Interviewer: What surface does this minibinder cover on its target, a DUF2262 domain-containing protein?

Designer: Mostly strands, with exposed aromatic side chains bordered by acidic residues and a few lysines. The complexes are computer models, so structures and binding outcomes alike are predicted, not measured.

Interviewer: The target is: MVFNINDNGDIEDFEVDWLGKKVYVSMEEAEIYNKELEKQMSLILDNVEEWDVKIKNSIVKKYLGMANNCLRENKLSVPLENVIQKLGNSLTKYDVENARNGIITENFFFQNLTIDEIMPYSISQFSVWVYDEVFFDEYVFITDAEIYEKVVFDDLTNIYKK

The 79-residue starting binder, our first template, is: MRFRDLSPEDRRYLILAAKLARAMKKKRRKRGDSDVDIFGELVEDKDGDITAVLVILDDGVREVELGSEEDIEEVLKRL

The two are predicted to dock like this:
Amino acid sequence: MVFNINDNGDIEDFEVDWLGKKVYVSMEEAEIYNKELEKQMSLILDNVEEWDVKIKNSIVKKYLGMANNCLRENKLSVPLENVIQKLGNSLTKYDVENARNGIITENFFFQNLTIDEIMPYSISQFSVWVYDEVFFDEYVFITDAEIYEKVVFDDLTNIYKK
Amino acid sequence: MRFRDLSPEDRRYLILAAKLARAMKKKRRKRGDSDVDIFGELVEDKDGDITAVLVILDDGVREVELGSEEDIEEVLKRL
């Protein structure tokens, strides 16, 4: 993995593949050298499917109730039928029927979450930033992680409102 | 809203809020307190400038005021 270095000697932002989608890696807070960053990215991306599921399930477990309240209070940022059409075949018939009856299923919420950015801090610390533009448009989900011999994600995901 | 769509100032304060929340969680773990969900919220003044971060815990709300020249390490020392 080859990184671009700017005139100040800093590693520039870049993109990585996350399950067929490009995810931005923001270096603005990074205190990490080229070789260490290469190792960190390899550890993350070698297990990307597992991390995608774990991160999104953690958010769903904590915030599904709030997503349901958003639907029942008619506060979605995007009309429900548009969301159903966008998510398409990722939703089952059960997911769609429940949503139309005022109930967001775990899979419905899961499928609406998008990995936004990875933010390295150091050799041992980074975060993953996640968004949902339907239920939590004014918020950002942040999952903190530490690396020792392997990546260990914190089981708490913080939600932040602008 | 995607993180990259935010202004540089809003991004800076969200990063600060995330770092503060992580530091507070670590302190609570060292005291033997149970893990808690932490919500951060940016506080704006009447002109729209960010002046503080609200850190919302299960046992109360803490407001961390942000100085114009104060670095993150000094803010974390006060937590």
């Amino acid at each position: 993995m080859v990184f671009n270095i700017n005139d100040n000697g800093d590693i520039e932002d870049f993109e990585v593949d996350w399950l067929g989608k490009k995810v931005y890696v923001s270096m603005e807070e990074a205190e990490i050298y080229n070789k260490e960053l290469e190792k960190q990215m390899s550890l993350i991306l070698d297990n990307v499917e597992e991390w995608d599921v774990k991160i999104k399930n953690s958010i769903v477990k904590k915030y599904l109730g709030m997503a349901n309240n958003c639907l029942r209070e008619n506060k979605l940022s995007v009309p429900l039928e548009n969301v159903i059409q966008k998510l398409g075949n990722s939703l089952t018939k059960y997911d769609v029927e429940n949503a139309r009856n005022g109930i967001i299923t775990e899979n419905f919420f899961f499928q609406n979450l998008t990995i936004d950015e990875i933010m390295p801090y150091s050799i041992s610390q980074f975060s993953v930033w996640v968004y949902d533009e339907v239920f939590f448009d004014e918020y950002v989900f942040i999952t903190d992680a530490e690396i020792y011999e392997k990546v260990v994600f914190d089981d708490l995901t913080n939600i932040y409102k602008k | 809203m995607r993180f990259r769509d935010l202004s540089p100032e809003d991004r800076r304060y969200l990063i600060l809020a995330a770092k503060l929340a992580r530091a507070m969680k670590k302190k609570r773990r060292k005291r033997g307190d149970s893990d808690v969900d932490i919500f951060g919220e940016l506080v704006e003044d009447k002109d729209g400038d960010i002046t503080a971060v609200l850190v919302i815990l299960d046992d109360g709300v803490r407001e961390v005021e942000l100085g114009s020249e104060e670095d993150i390490e000094e803010v974390l020392k006060r937590l």

Substitutions are in the binder, and the residues they touch are the target's. Loop residue Val36 grazes Leu156, and strand residue Ile38 grazes Asn158 and Ile159. Does Val36Leu + Ile38Leu give the target a stronger partner?

Designer: No, a predicted equivalent, so the template stays. Neither leucine finds a steady contact, and the binder shifts.

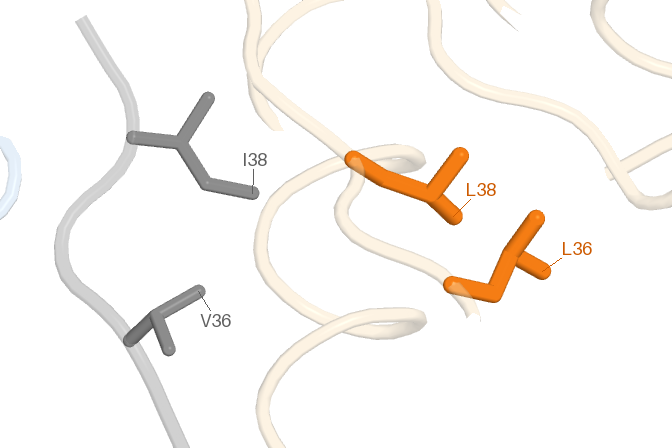
Val36Leu + Ile38Leu, with the old binder overlaid on the new pose and no target residue near enough to draw; close-ups show old side chains gray, new ones orange and target residues blue. Throughout, dashed lines are the polar contacts of just the one model drawn; the text goes by what most predictions agree on, which may be fewer bonds.

Interviewer: Loop residue Phe3 rests on Glu117, Met119 and Trp129. In the helix, Arg11 pairs with Glu28, Ala18 meets Ile142 and Tyr160, and Lys25 meets Leu156. How would you describe the impact of Phe3Trp + Arg11Gln + Ala18Gln + Lys25Glu?

Designer: Strongly negative, most likely. No reliable binding arrangement emerges. Removing positive charge near an acidic surface may contribute, but no substitution is isolated.

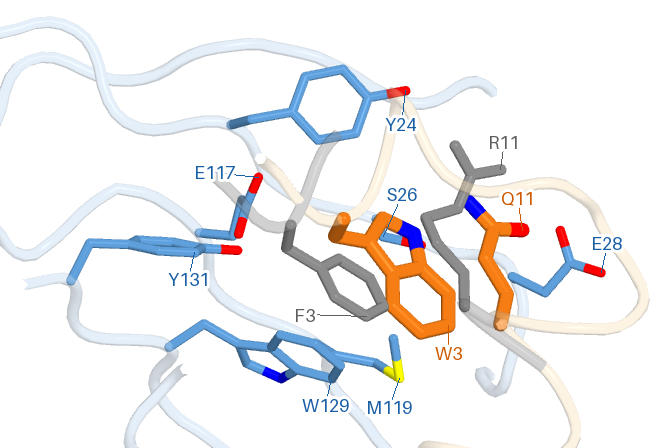
Phe3Trp + Arg11Gln near target Glu28, Glu117 and Trp129.

Interviewer: Does Arg11Met alone, replacing that partner of Glu28, make a better binder?

Designer: No, a worse one by prediction, again with uncertain placement. Methionine cannot form the salt bridge, which probably helps anchor the helix.

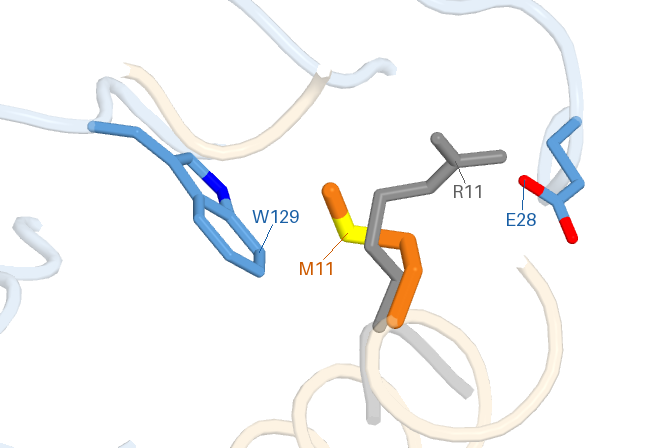
Arg11Met near target Glu28 and Trp129.

Interviewer: Phe3 also hydrogen-bonds to Asp116 through its backbone. Would Phe3Arg give a stronger partner?

Designer: Yes, a stronger one in the model, and it becomes the template. Arg3 keeps that bond, hydrogen-bonds to Tyr24 and forms a salt bridge with Glu117. This acidic edge seems to prefer a cation to a ring.

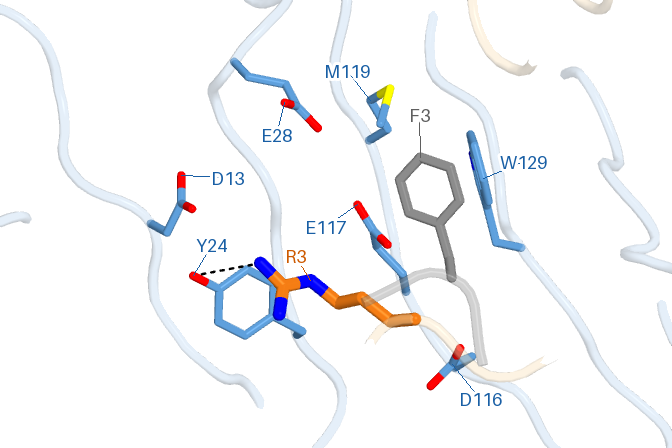
Phe3Arg among target Tyr24, Asp116 and Glu117.

Interviewer: Met1 makes backbone hydrogen bonds to Asp137 and Tyr139 and lies against Glu138 and Lys162. What is the impact of Met1Phe?

Designer: Negative, most likely. The ring reaches Val140, but the backbone bond to Tyr139 disappears. Flexible methionine may let the terminus settle better.

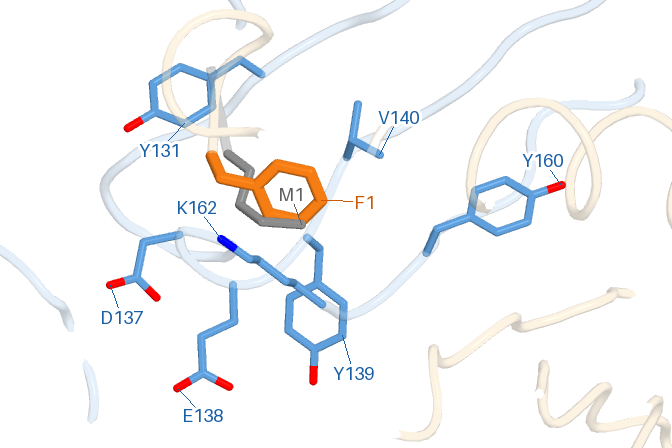
Met1Phe beside target Asp137, Tyr139 and Val140.

Interviewer: Arg2 engages Tyr131 and Glu133, and Arg3 holds Glu117. On the strand, Glu41 touches Lys161 and Glu44 pairs with Lys162. Does Arg2Lys + Arg3Trp + Glu41His + Glu44Ile improve the binder?

Designer: No, it is predicted to be far worse, with no dependable placement. Losing several charge pairings together is a plausible cause.

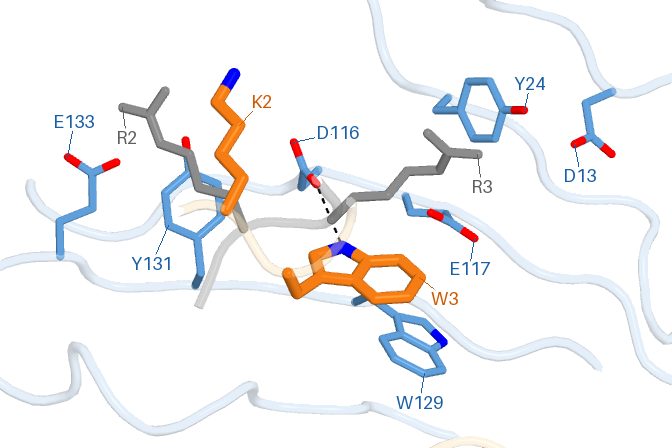
Arg2Lys + Arg3Trp near target Glu117, Tyr131 and Glu133.

Interviewer: Helix residue Arg29 pairs with Asp154, as Arg2 does with Glu133. Could you check whether Arg2Val + Arg29Gln gives a stronger partner?

Designer: A weaker one is expected. Neither replacement keeps a steady contact, and the binder's Met1 loses its backbone bonds. Either missing charge could matter.

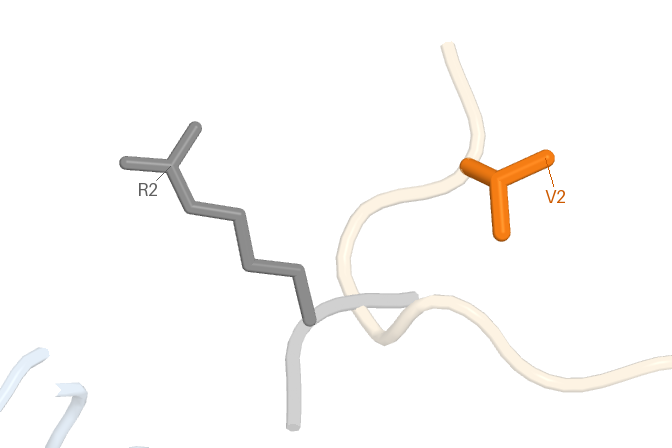
Arg2Val, with the old binder overlaid on the new pose and no target residue near enough to draw.

Interviewer: Helix residue Ala21 brushes Asn158 and Tyr160, while strand residue Phe39 lies on Tyr139, Ile159 and Lys161. How does Ala21Phe + Phe39Pro affect binding?

Designer: Negatively, most likely. Phe21 gains nothing, Pro39 loses contact, and the binder shifts, breaking its Gly40 backbone bond to Ile159. Proline lacks an amide hydrogen and may distort the strand.

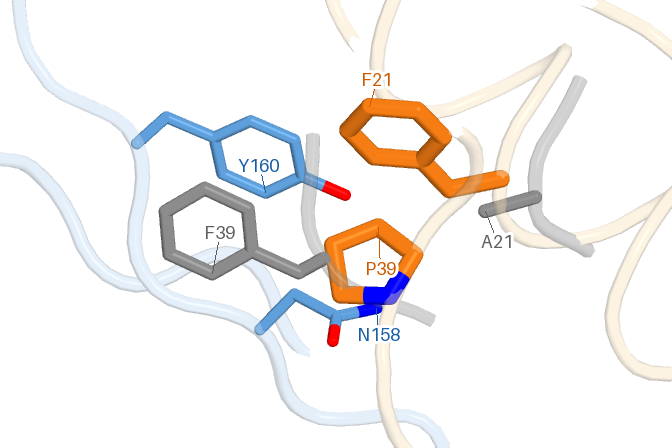
Ala21Phe + Phe39Pro near target Asn158 and Tyr160, with the old binder overlaid on the new pose.

Interviewer: Helix residue Ala17 sits against Tyr160. Does Ala17Val make a better binder?

Designer: No, a worse one by prediction. Valine touches the same ring, so the contacts don't explain it, though its branching suits helices less well.

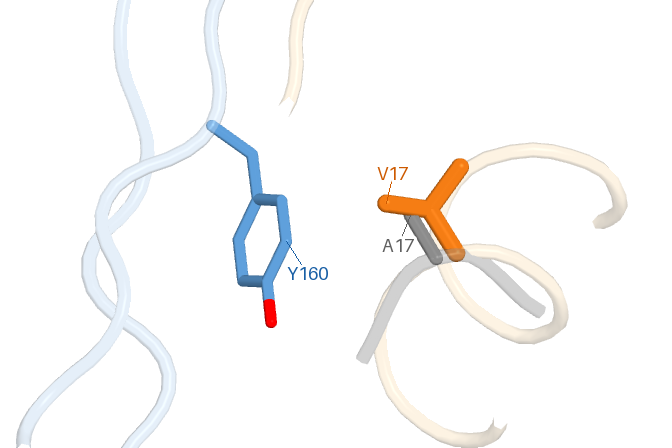
Ala17Val against target Tyr160.

Interviewer: Helix residue Asp10 pairs with Lys162, and strand residue Gly40 makes backbone bonds to Ile159 and Lys161. Does Asp10Glu + Gly40Ala give a stronger partner?

Designer: Yes, a stronger one in the model, and both substitutions enter the template. Glu10 keeps the salt bridge, while Ala40 keeps the Lys161 bond and adds packing on Tyr160. Longer reach or the added methyl could be responsible.

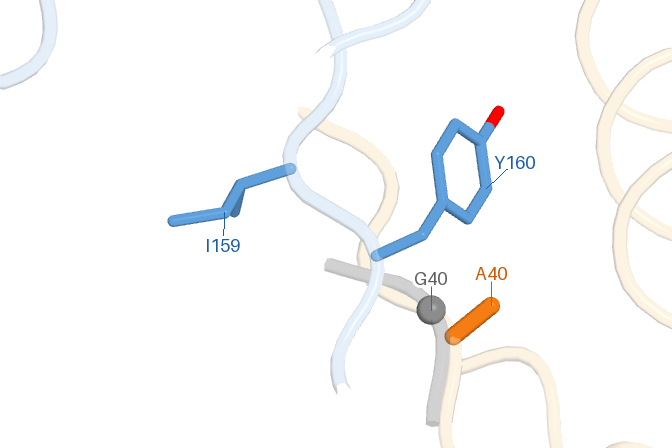
Gly40Ala beside target Ile159 and Tyr160.

Interviewer: Lys25 leans on Leu156, and Ile38's backbone now bonds to Asn158. What impact does Lys25Tyr + Ile38Leu have?

Designer: Strongly negative, most likely. Tyr25 still meets Leu156, but Leu38 only skims Asn158, and the binder's Leu42 leaves Lys162. The strand may be seated less well.

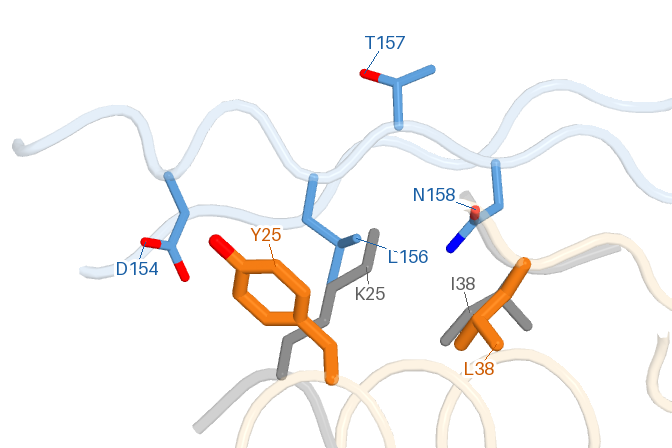
Lys25Tyr + Ile38Leu near target Leu156 and Asn158.

Interviewer: Glu10 pairs with Lys162, and helix residue Arg22 with Asp144. Does Glu10Asp + Arg22Tyr improve the binder?

Designer: No, it is predicted to be much worse. Tyr22 hydrogen-bonds to Glu146, but both salt bridges go. Aspartate reached Lys162 in earlier templates, so its shortness alone is an incomplete explanation.

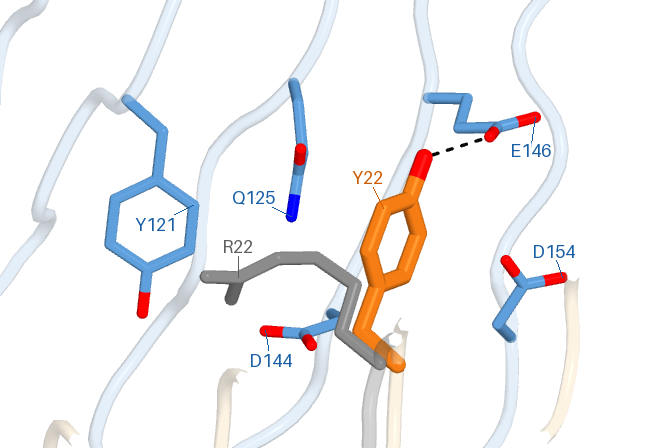
Arg22Tyr among target Gln125, Asp144 and Glu146.

Interviewer: Helix residue Leu14 touches Tyr160, Lys25 touches Leu156, Ile38 bonds to Asn158, and Glu44 now has no steady partner. Does Leu14Ile + Lys25Tyr + Ile38Leu + Glu44Tyr give a stronger partner?

Designer: Yes, a stronger one in the model, and this is the new template. Ile14 spans Trp129, Val140 and Tyr160. Tyr25 adds Asp154, Leu38 nestles against Asn158 and Tyr160, and Tyr44 just brushes Lys162. Since Lys25Tyr + Ile38Leu fared badly on the same template, the rescue involves Leu14Ile, Glu44Tyr or both. Ile14's wider hydrophobic packing seems the likelier reason.

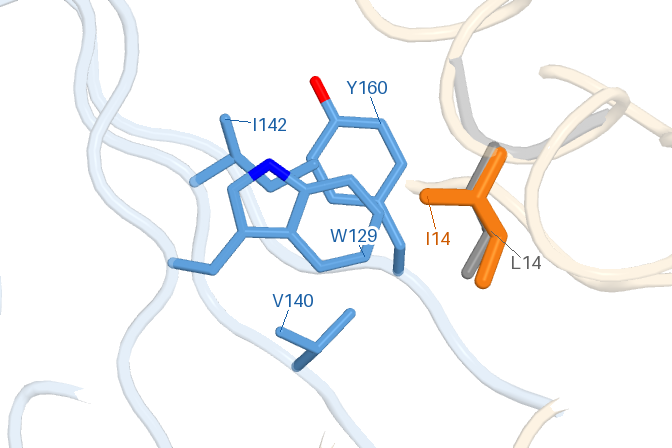
Leu14Ile among target Trp129, Val140 and Tyr160.

Interviewer: With Leu38 against Asn158 and Tyr160, how would you describe the impact of Leu38His?

Designer: Negative, most likely. Histidine keeps the backbone bond to Asn158 but loses Tyr160, suggesting that nonpolar packing helps here.

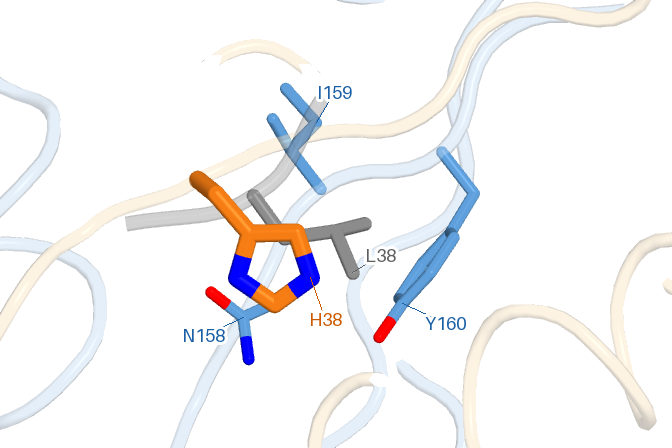
Leu38His near target Asn158 and Tyr160.

Interviewer: Arg2 pairs with Glu133 and Arg22 with Asp144, while Ala17 meets Tyr160 and Tyr25 covers Asp154 and Leu156. Does Arg2Leu + Ala17Thr + Arg22His + Tyr25Thr make a better binder?

Designer: No, a worse one by prediction. Thr17 still meets Tyr160 and His22 hydrogen-bonds to Gln125, but Thr25 keeps only Leu156. Both salt bridges vanish, which may account for it.

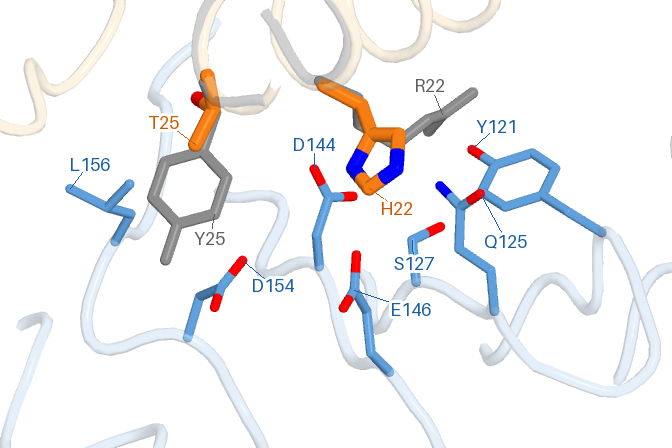
Arg22His + Tyr25Thr near target Gln125, Asp144 and Leu156.

Interviewer: Loop residue Asp35 has no steady contact in this template. Would Asp35Pro give a stronger partner?

Designer: No, a predicted equivalent, so the template stands. Proline makes no lasting contact either, which probably explains the tolerance.

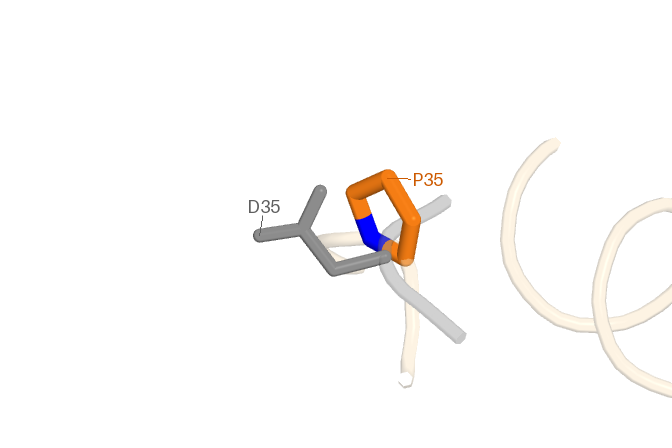
Asp35Pro, with no target residue near enough to draw.

Interviewer: Met1 bonds to Asp137 and Tyr139, and Glu41 pairs with Lys161. What is the impact of Met1His + Glu41Ser?

Designer: Negative, most likely. His1 leaves its site and grazes target Lys22, the binder's Arg2 loses Tyr131 and Glu133, and Ser41 hardly reaches Lys161. The loosened terminus and the lost charge may both contribute.

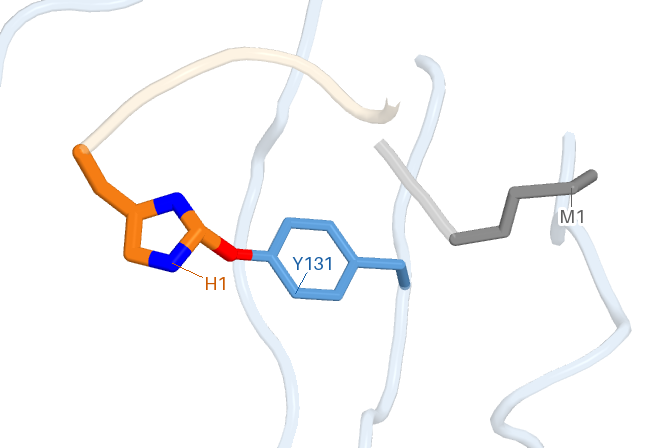
Met1His near target Tyr131, with the old binder overlaid on the new pose.

Interviewer: Which candidate is best overall?

Designer: The one carrying Phe3Arg + Asp10Glu + Leu14Ile + Lys25Tyr + Ile38Leu + Gly40Ala + Glu44Tyr. It is predicted to bind far better than the start, with a confidently modelled interface.

Its sequence is: MRRRDLSPEERRYIILAAKLARAMYKKRRKRGDSDVDLFAELVYDKDGDITAVLVILDDGVREVELGSEEDIEEVLKRL

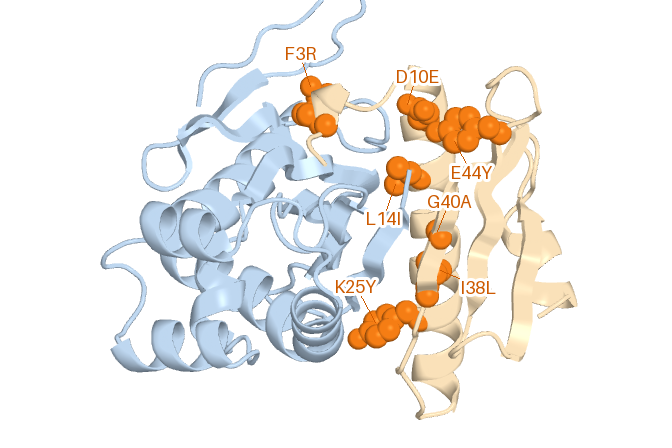
The final complex, with the target pale blue, the binder pale orange and side chains that differ from the start as orange spheres.

Interviewer: What does this target want from a binder?

Designer: The predictions favor a hydrophobic center ringed by complementary charges. The binder's Ile14 and Ile15 cover target Trp129, while Ile14, Leu38 and small alanines at 17, 18 and 40 surround target Tyr160. Binder positions 38 to 42 form a strand bonded along target Asn158 to Lys161, and a flexible Met1 holds target Asp137 and Tyr139.

Around that center, they favor binder arginines at 2, 3, 11 and 22, facing target Glu133, Glu117, Glu28 and Asp144 respectively, and binder glutamates at 10 and 41, facing target Lys162 and Lys161. Support is firmest for Arg3 and Arg11, each tested alone.

They argue against removing those charges, placing rings at binder position 1, branching at 17, histidine at 38 and, less certainly, proline in the strand. Tyr25 with Leu38 is favored only in the company of Ile14 and Tyr44, so that pair should not be borrowed on its own.